Variants of a minibinder against a putative thiol peroxidase

The surface covered by the binder lay on a putative thiol peroxidase from Gammaproteobacteria. It comprised the partly helical N-terminal segment and a patch of loops and short strands in which nonpolar side chains mingled with serines and acidic residues. All structures and outcomes described here were computed, and no affinity was measured.

The target sequence was: MKFNRTAIANLSDLFKSSKNKLKLTKHNALFLMSALAISSTVEAAQFSTTSDNAPTGSNQTLTMFQDTTFNLVGESLSVGDKLPSVALMSNTNQAYDTSAENKNVRIFSVLASVDTPVCDQQIQDLSKFVESNKQLLADIDFVGLSADTTFALDRFKKEKNLSDNLLLLSDAKDHAFGFKTGTQISELGLLTRTTFVVDKNNTIVYLQRVPELTTIPDLEKAVEVAKKHI

The starting design, a helical minibinder of 88 residues, was: SQEARYREAVSLANAALDNLERDPNNEQAQELFRVLFNGFVDKGEDMSPESRRQAKEAAKRFRRLVSPENFRRYVDPRDFLKMFFAPN

Predicted starting complex, target first:
Amino acid sequence: MKFNRTAIANLSDLFKSSKNKLKLTKHNALFLMSALAISSTVEAAQFSTTSDNAPTGSNQTLTMFQDTTFNLVGESLSVGDKLPSVALMSNTNQAYDTSAENKNVRIFSVLASVDTPVCDQQIQDLSKFVESNKQLLADIDFVGLSADTTFALDRFKKEKNLSDNLLLLSDAKDHAFGFKTGTQISELGLLTRTTFVVDKNNTIVYLQRVPELTTIPDLEKAVEVAKKHI
Amino acid sequence: SQEARYREAVSLANAALDNLERDPNNEQAQELFRVLFNGFVDKGEDMSPESRRQAKEAAKRFRRLVSPENFRRYVDPRDFLKMFFAPN
């Protein structure tokens, strides 16, 4: 096959629907609404929590459905290390330094992307936990962090009605958090699912990096550890 | 038929990948794959299960054939993950 600009420019026609192939009627709209509702209920129970843990950093790997392997890049971190200083932006474009403001113990929930099903479940569960446990906010800060843009995080927060008490941070600008913590997935440019618990002295006291991308880190364990370090 | 157009798109994606096995830096083959991949993501729910399976295999093959930098340049990694997390 010969590849040229004219042939490439015409390829989108392979995916165009006929303008009149499907006309929306009241019956079609109702059917689509019903299918969407069913889809929403199934999504709520798709992915399991794991206690499995693997290191961060270069020379580490993770899997997707156990048959696809990805490589991590960046610095390796361990319990006892200081959380690296990284300047990030929130979904509302407020500056945040990961090593500043150590009044509270902090739980960082690191996500691949809010626009994927596993992360959708992970961050919504975190948001629900925060709203059900507001008494913890006096002593524990809850942070969600991904390589999504600030605009994507803000859109997702609004679409899913996420808690205002959950801070959302973007690593999209230069991926510095991913490289400094070894959570960057080389092939995807996204972060592996990881939980950090950081004490008031900016010391990592709990670190869980899931080895399989379809699993969710253990929030209950992270909170248990965070409470011990208030 | 619409499904015949999807099968043609899969065939073209495989042709682009065959080129990339010989020349992984061919910009036109990578751009061809990008256009077809975006179509698979956009129309995935309308594609037959077999065409969807073949599109997933093509995307995994593209990931293996090109550098991580070029993969991210031509394929949105969020769309890649969504393709694999959707039911067959």

Binder helices 1 and 2 lay against target M1, F3, L11 and F15, while helices 3 to 5 covered the patch around target M64, F70, T116 and L188. Each mutant of the binder was compared with the baseline, meaning the best design up to that point, and a mutation was carried forward only if it improved on that design.

With F84Y, in helix 5, computed binding went down. The phenylalanine had rested against target M64, but the mutant could not be placed reliably on the target. Tyrosine lengthens the rigid ring by a hydroxyl group, which may have been hard to accommodate there.

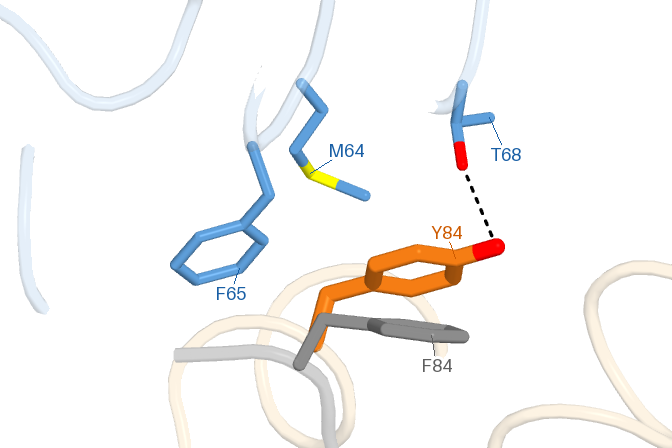
F84Y is shown beside target M64, F65 and T68, with the old side chain gray, the new one orange and target residues blue. Throughout, dashed lines are the polar contacts of just the one model drawn; the discussion ignores those that don't recur across predictions.

R72A, in helix 4, was expected to reduce affinity greatly. The arginine had hydrogen-bonded to the backbone of target S186 and lain along E187 and L188. Alanine offers neither that reach nor a side-chain donor, a plausible cause, although the mutant's binding geometry was uncertain.

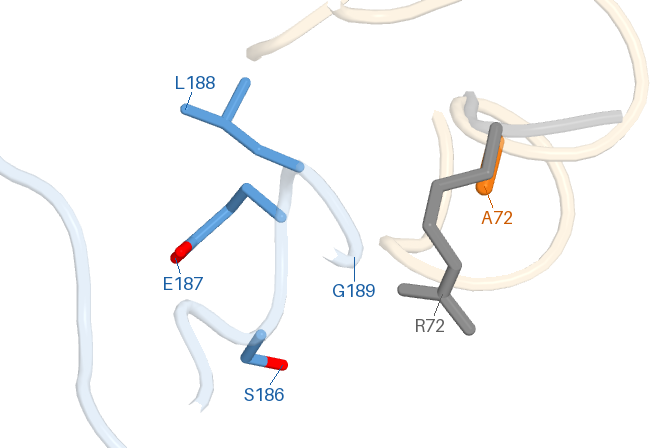
R72A is overlaid on the earlier design's pose, near target S186, E187 and L188.

Predicted binding was sharply reduced by F85D, in helix 5. The ring had sat among target M64, F65, P117, V118 and T214. No dependable model of the new complex emerged, but burying a short, charged side chain in this largely nonpolar pocket would probably be costly.

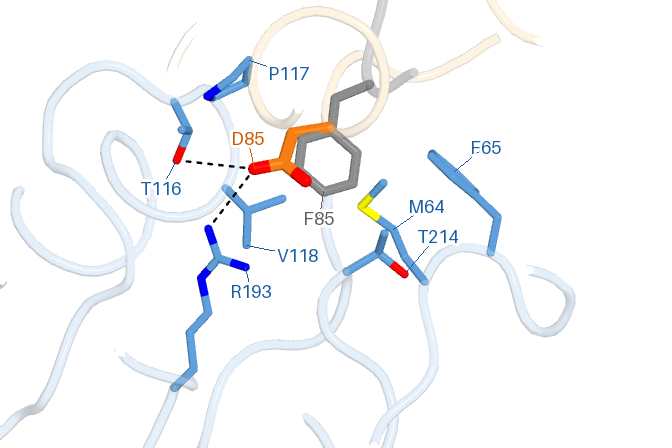
F85D is shown among target M64, F65, P117, V118 and T214.

The R72M mutant was far inferior by the score, and its position on the target was unresolved. Methionine preserves much of the length that lay along target E187 and L188, but cannot donate a hydrogen bond to S186. Together with the alanine result, this suggested a need for arginine's charged, hydrogen-bonding tip.

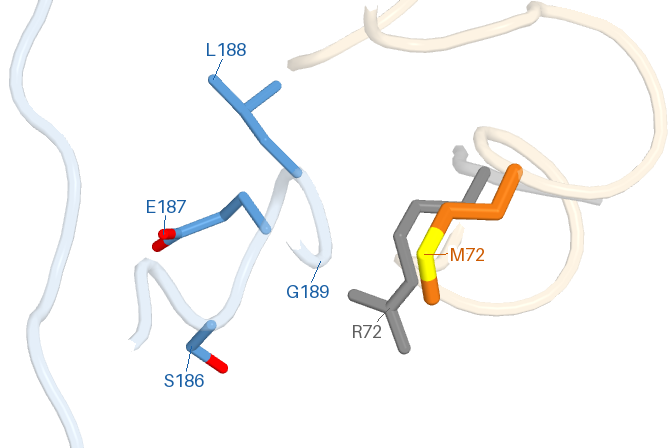
R72M is shown beside target residues S186 to G189.

Y6E, in helix 1, left predicted binding essentially unchanged. The tyrosine had only grazed target F15, and the glutamate, in a shifted binding arrangement, only grazed target L36. Neither side chain appeared to contribute much, and the tyrosine stayed.

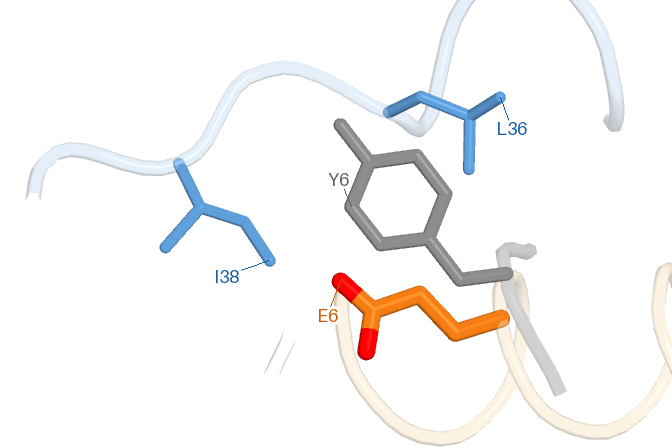
Y6E is shown near target L36 and I38, with the old binder overlaid on the new pose.

Computed binding held about level with Q2D, also in helix 1. Marginal contacts with target L14 to S17 gave way to a hydrogen bond to the backbone of S18, while binder R5 met target L14 and binder K60 met target T68. These additions brought no clear benefit, so the mutation was set aside.

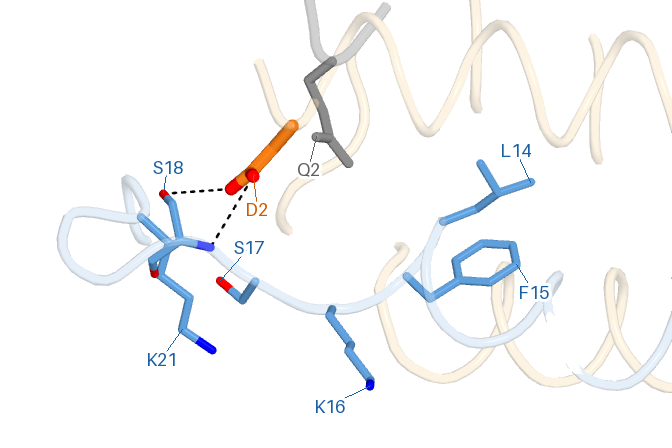
Q2D is shown with target residues L14 to S18 and K21.

P77W, in helix 5, was inferior by the score. The proline had fitted against target L188 and L190. A bulky indole may not suit the space taken by that compact ring, though the mutant complex was too uncertain to confirm this.

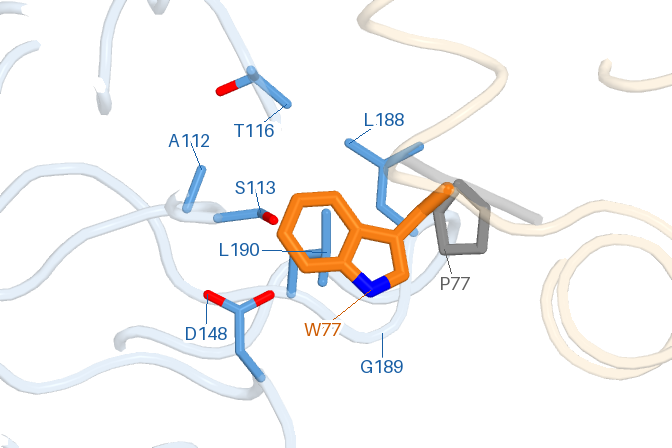
P77W is overlaid on the earlier design's pose, near target S113, D148, L188 and L190.

With L32A, in helix 2, computed binding went up. The leucine had touched target F3 and L11, whereas alanine kept only F3. Elsewhere, binder Q2 gained a hydrogen bond to the backbone of target L14, binder R5 settled against that same leucine, and binder A15 reached target F3. The smaller side chain may have let the target's N-terminal segment sit better against helix 1. This mutant became the baseline.

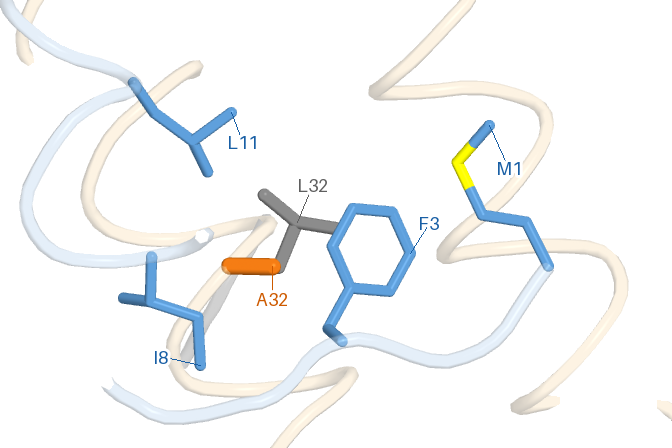
L32A is shown with target M1, F3, I8 and L11.

G39W, further along helix 2, was expected to reduce affinity severely. The glycine had made only glancing contact with target F15, and the mutant gave no trustworthy arrangement. The absence of a side chain may have left room for the target helix that tryptophan took away.

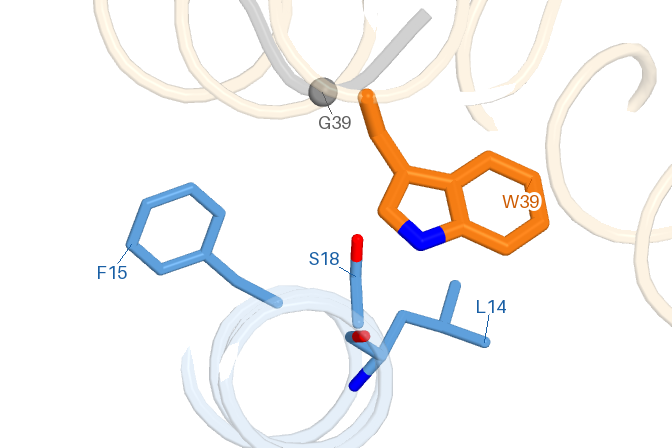
G39W is shown beside target L14, F15 and S18.

Predicted binding was greatly improved by R63L, in helix 3. The arginine had hydrogen-bonded to the backbone of target T69 and leaned on F70. Leucine gave up the bond, kept target F70 and added E187, while binder P68 gained contact with target S186. A compact nonpolar side chain probably suited the aromatic ring and the glutamate's methylene groups better than a long, charged one. R63L joined L32A in the baseline.

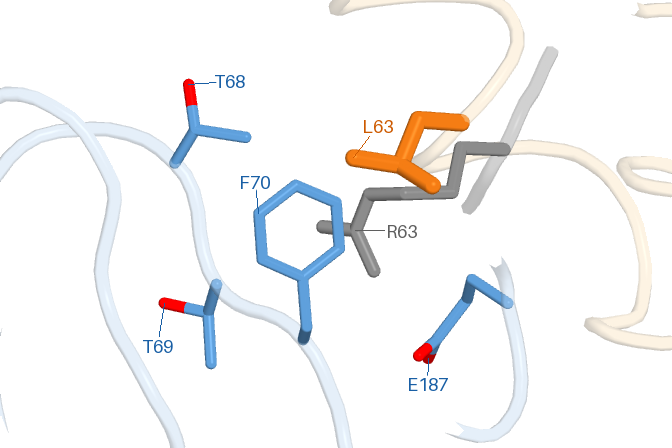
R63L is shown with target T68, T69, F70 and E187.

Computed binding went down steeply with L81W, in helix 5. Tryptophan retained the leucine's contacts with target T116 and L188 and added M64 and L213, and binder F84 gained target F65. However, binder R78 no longer packed against target S113, nor binder F85 against target L213. The large ring seemed to make its contacts at the expense of its neighbours.

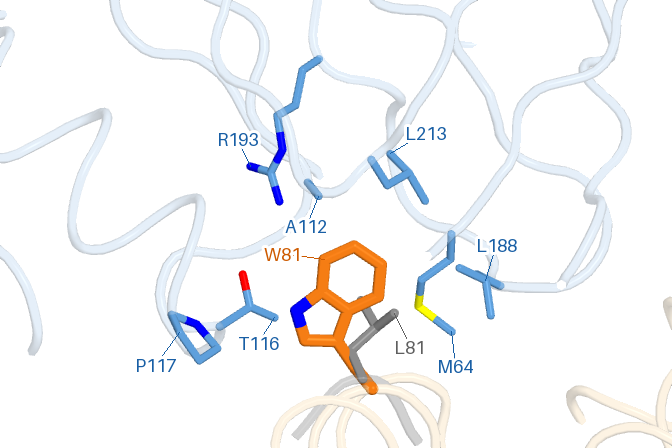
L81W is shown among target M64, T116, L188 and L213.

The L36G mutant, altered in helix 2, was comparable to the baseline by the score and was not retained. Glycine lost the leucine's contacts with target L11 and F15, and the binder shifted. Binder Q2 and R5 released target L14 and binder Y6 left target F15, while binder R72 gained packing against target S186. The contacts did not explain why these losses cost so little.

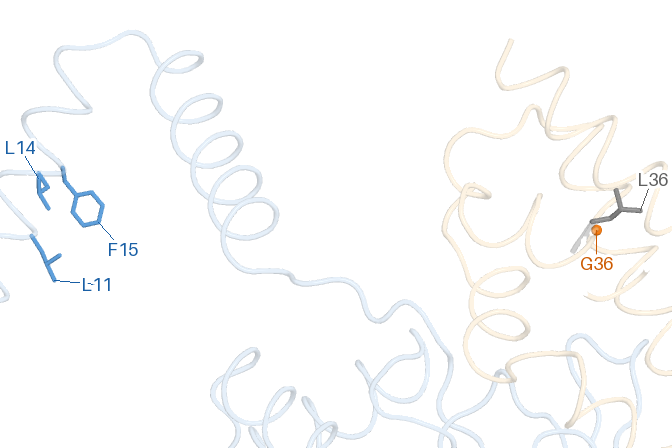
L36G is shown beside target L11, L14 and F15.

For F80I, in helix 5, predicted binding was much reduced. The phenylalanine had bridged target M64 and F70, whereas isoleucine made no lasting contact. Binder R78 gained target L190, but binder P68 lost target S186. The shorter, branched side chain presumably could not span the same gap.

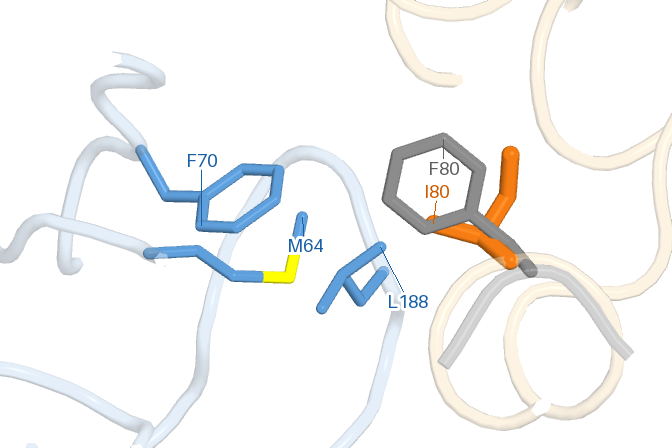
F80I is shown with target M64, F70 and L188.

F71I, in helix 4, proved far inferior by the score. Both side chains touched target E187, but binder L63 lost that residue, binder F80 lost target M64, and binder Q28 lost target I8. The ring may therefore have acted indirectly, holding other interface residues in position.

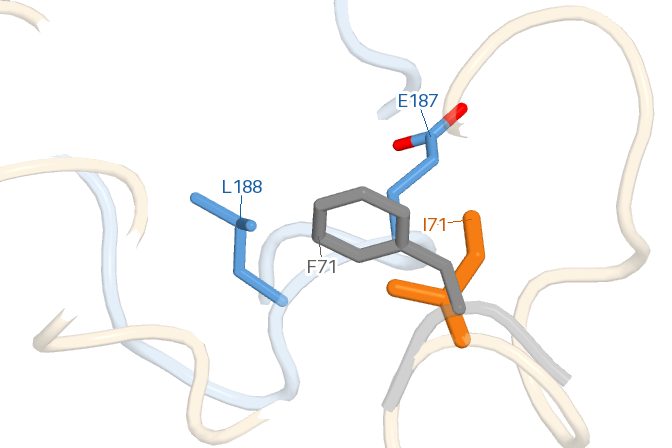
F71I is shown beside target E187 and L188.

Q28D, in helix 2, was expected to have little effect on affinity. Contacts with target F3 and I8 were exchanged for one with M1 and a salt bridge to target R5. The binder also moved, and its Q2, E8 and A9 all lost their hold on target L14. Gains and losses may have cancelled, and the glutamine was kept.

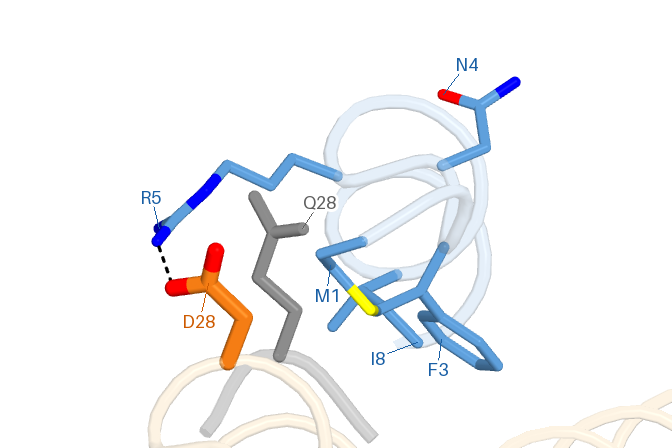
Q28D is shown with target M1, F3, R5 and I8.

F84Q, in helix 5, was expected to enhance affinity. Glutamine maintained the contact with target M64, while binder R78 gained packing against target T116 and a hydrogen bond to the backbone of A147. Given the tyrosine result, a slimmer, flexible side chain may have helped helix 5 settle where a large ring did not. The mutation was added to the baseline.

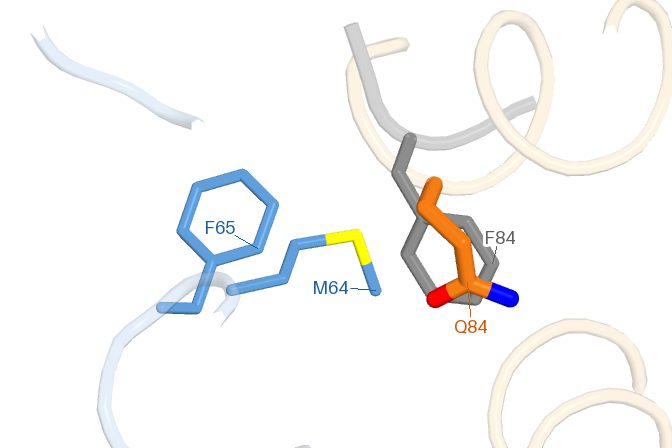
F84Q is shown beside target M64 and F65.

Predicted binding was practically unchanged by V35L, in helix 2. The valine had touched target L11 and S12, whereas leucine met I8, and binder Q2 gained hydrogen bonds to the backbone of target K16 and S18. One contact along the target helix apparently served about as well as another, and the valine remained.

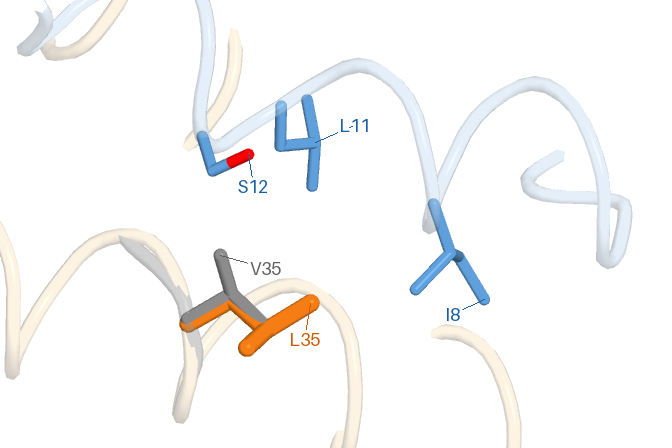
V35L is shown with target I8, L11 and S12.

With F85M, in helix 5, computed binding stayed about the same, and the baseline stood. Methionine preserved the contacts with target M64, F65, P117 and V118 and exchanged T214 for L213. Set against the aspartate result, this implied that the pocket needed nonpolar bulk but not necessarily a ring.

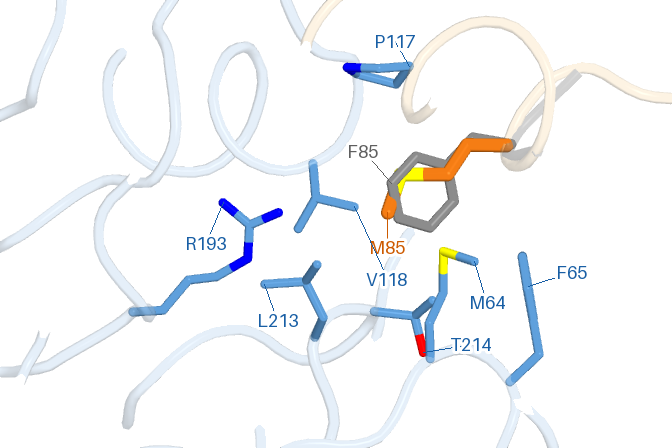
F85M is shown among target M64, F65, P117, V118, L213 and T214.

The best design overall carried L32A, R63L and F84Q and was far superior to the start by the score, with a confidently modelled interface. Its sequence was: SQEARYREAVSLANAALDNLERDPNNEQAQEAFRVLFNGFVDKGEDMSPESRRQAKEAAKRFLRLVSPENFRRYVDPRDFLKMQFAPN

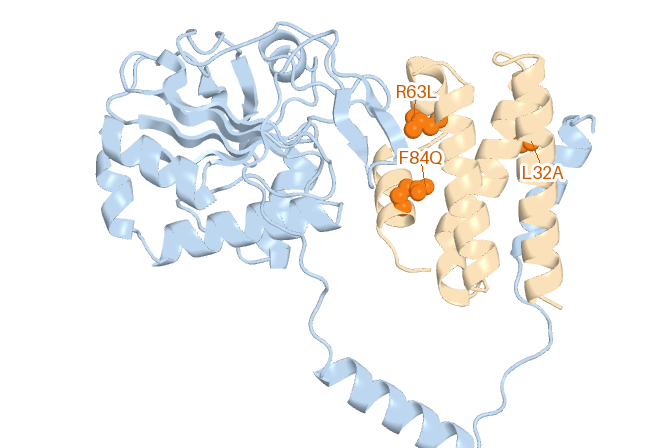
The whole final complex is shown with the target pale blue, the binder pale orange and the side chains that differ from the start as orange spheres.

Taken together, the predictions favored a binder anchored through helices 3 to 5. They called for leucine at binder position 63 against target F70 and E187, arginine at 72 to bond with the backbone of target S186, phenylalanine at 80 across target M64 and F70, and phenylalanine or methionine at 85 in the pocket by target P117 and V118. Within the binder, phenylalanine was also preferred at 71, proline at 77 and leucine at 81, while glutamine did better than either aromatic residue at 84.

Against the target's N-terminal segment, the predictions favored a small side chain at binder position 32 and tolerated the changes tried at 2, 6, 28, 35 and 36, where new hydrogen bonds or a salt bridge brought no net gain. They argued against tryptophan at 39, 77 or 81, isoleucine in place of the rings at 71 and 80, loss of the arginine at 72, and a negative charge at 85.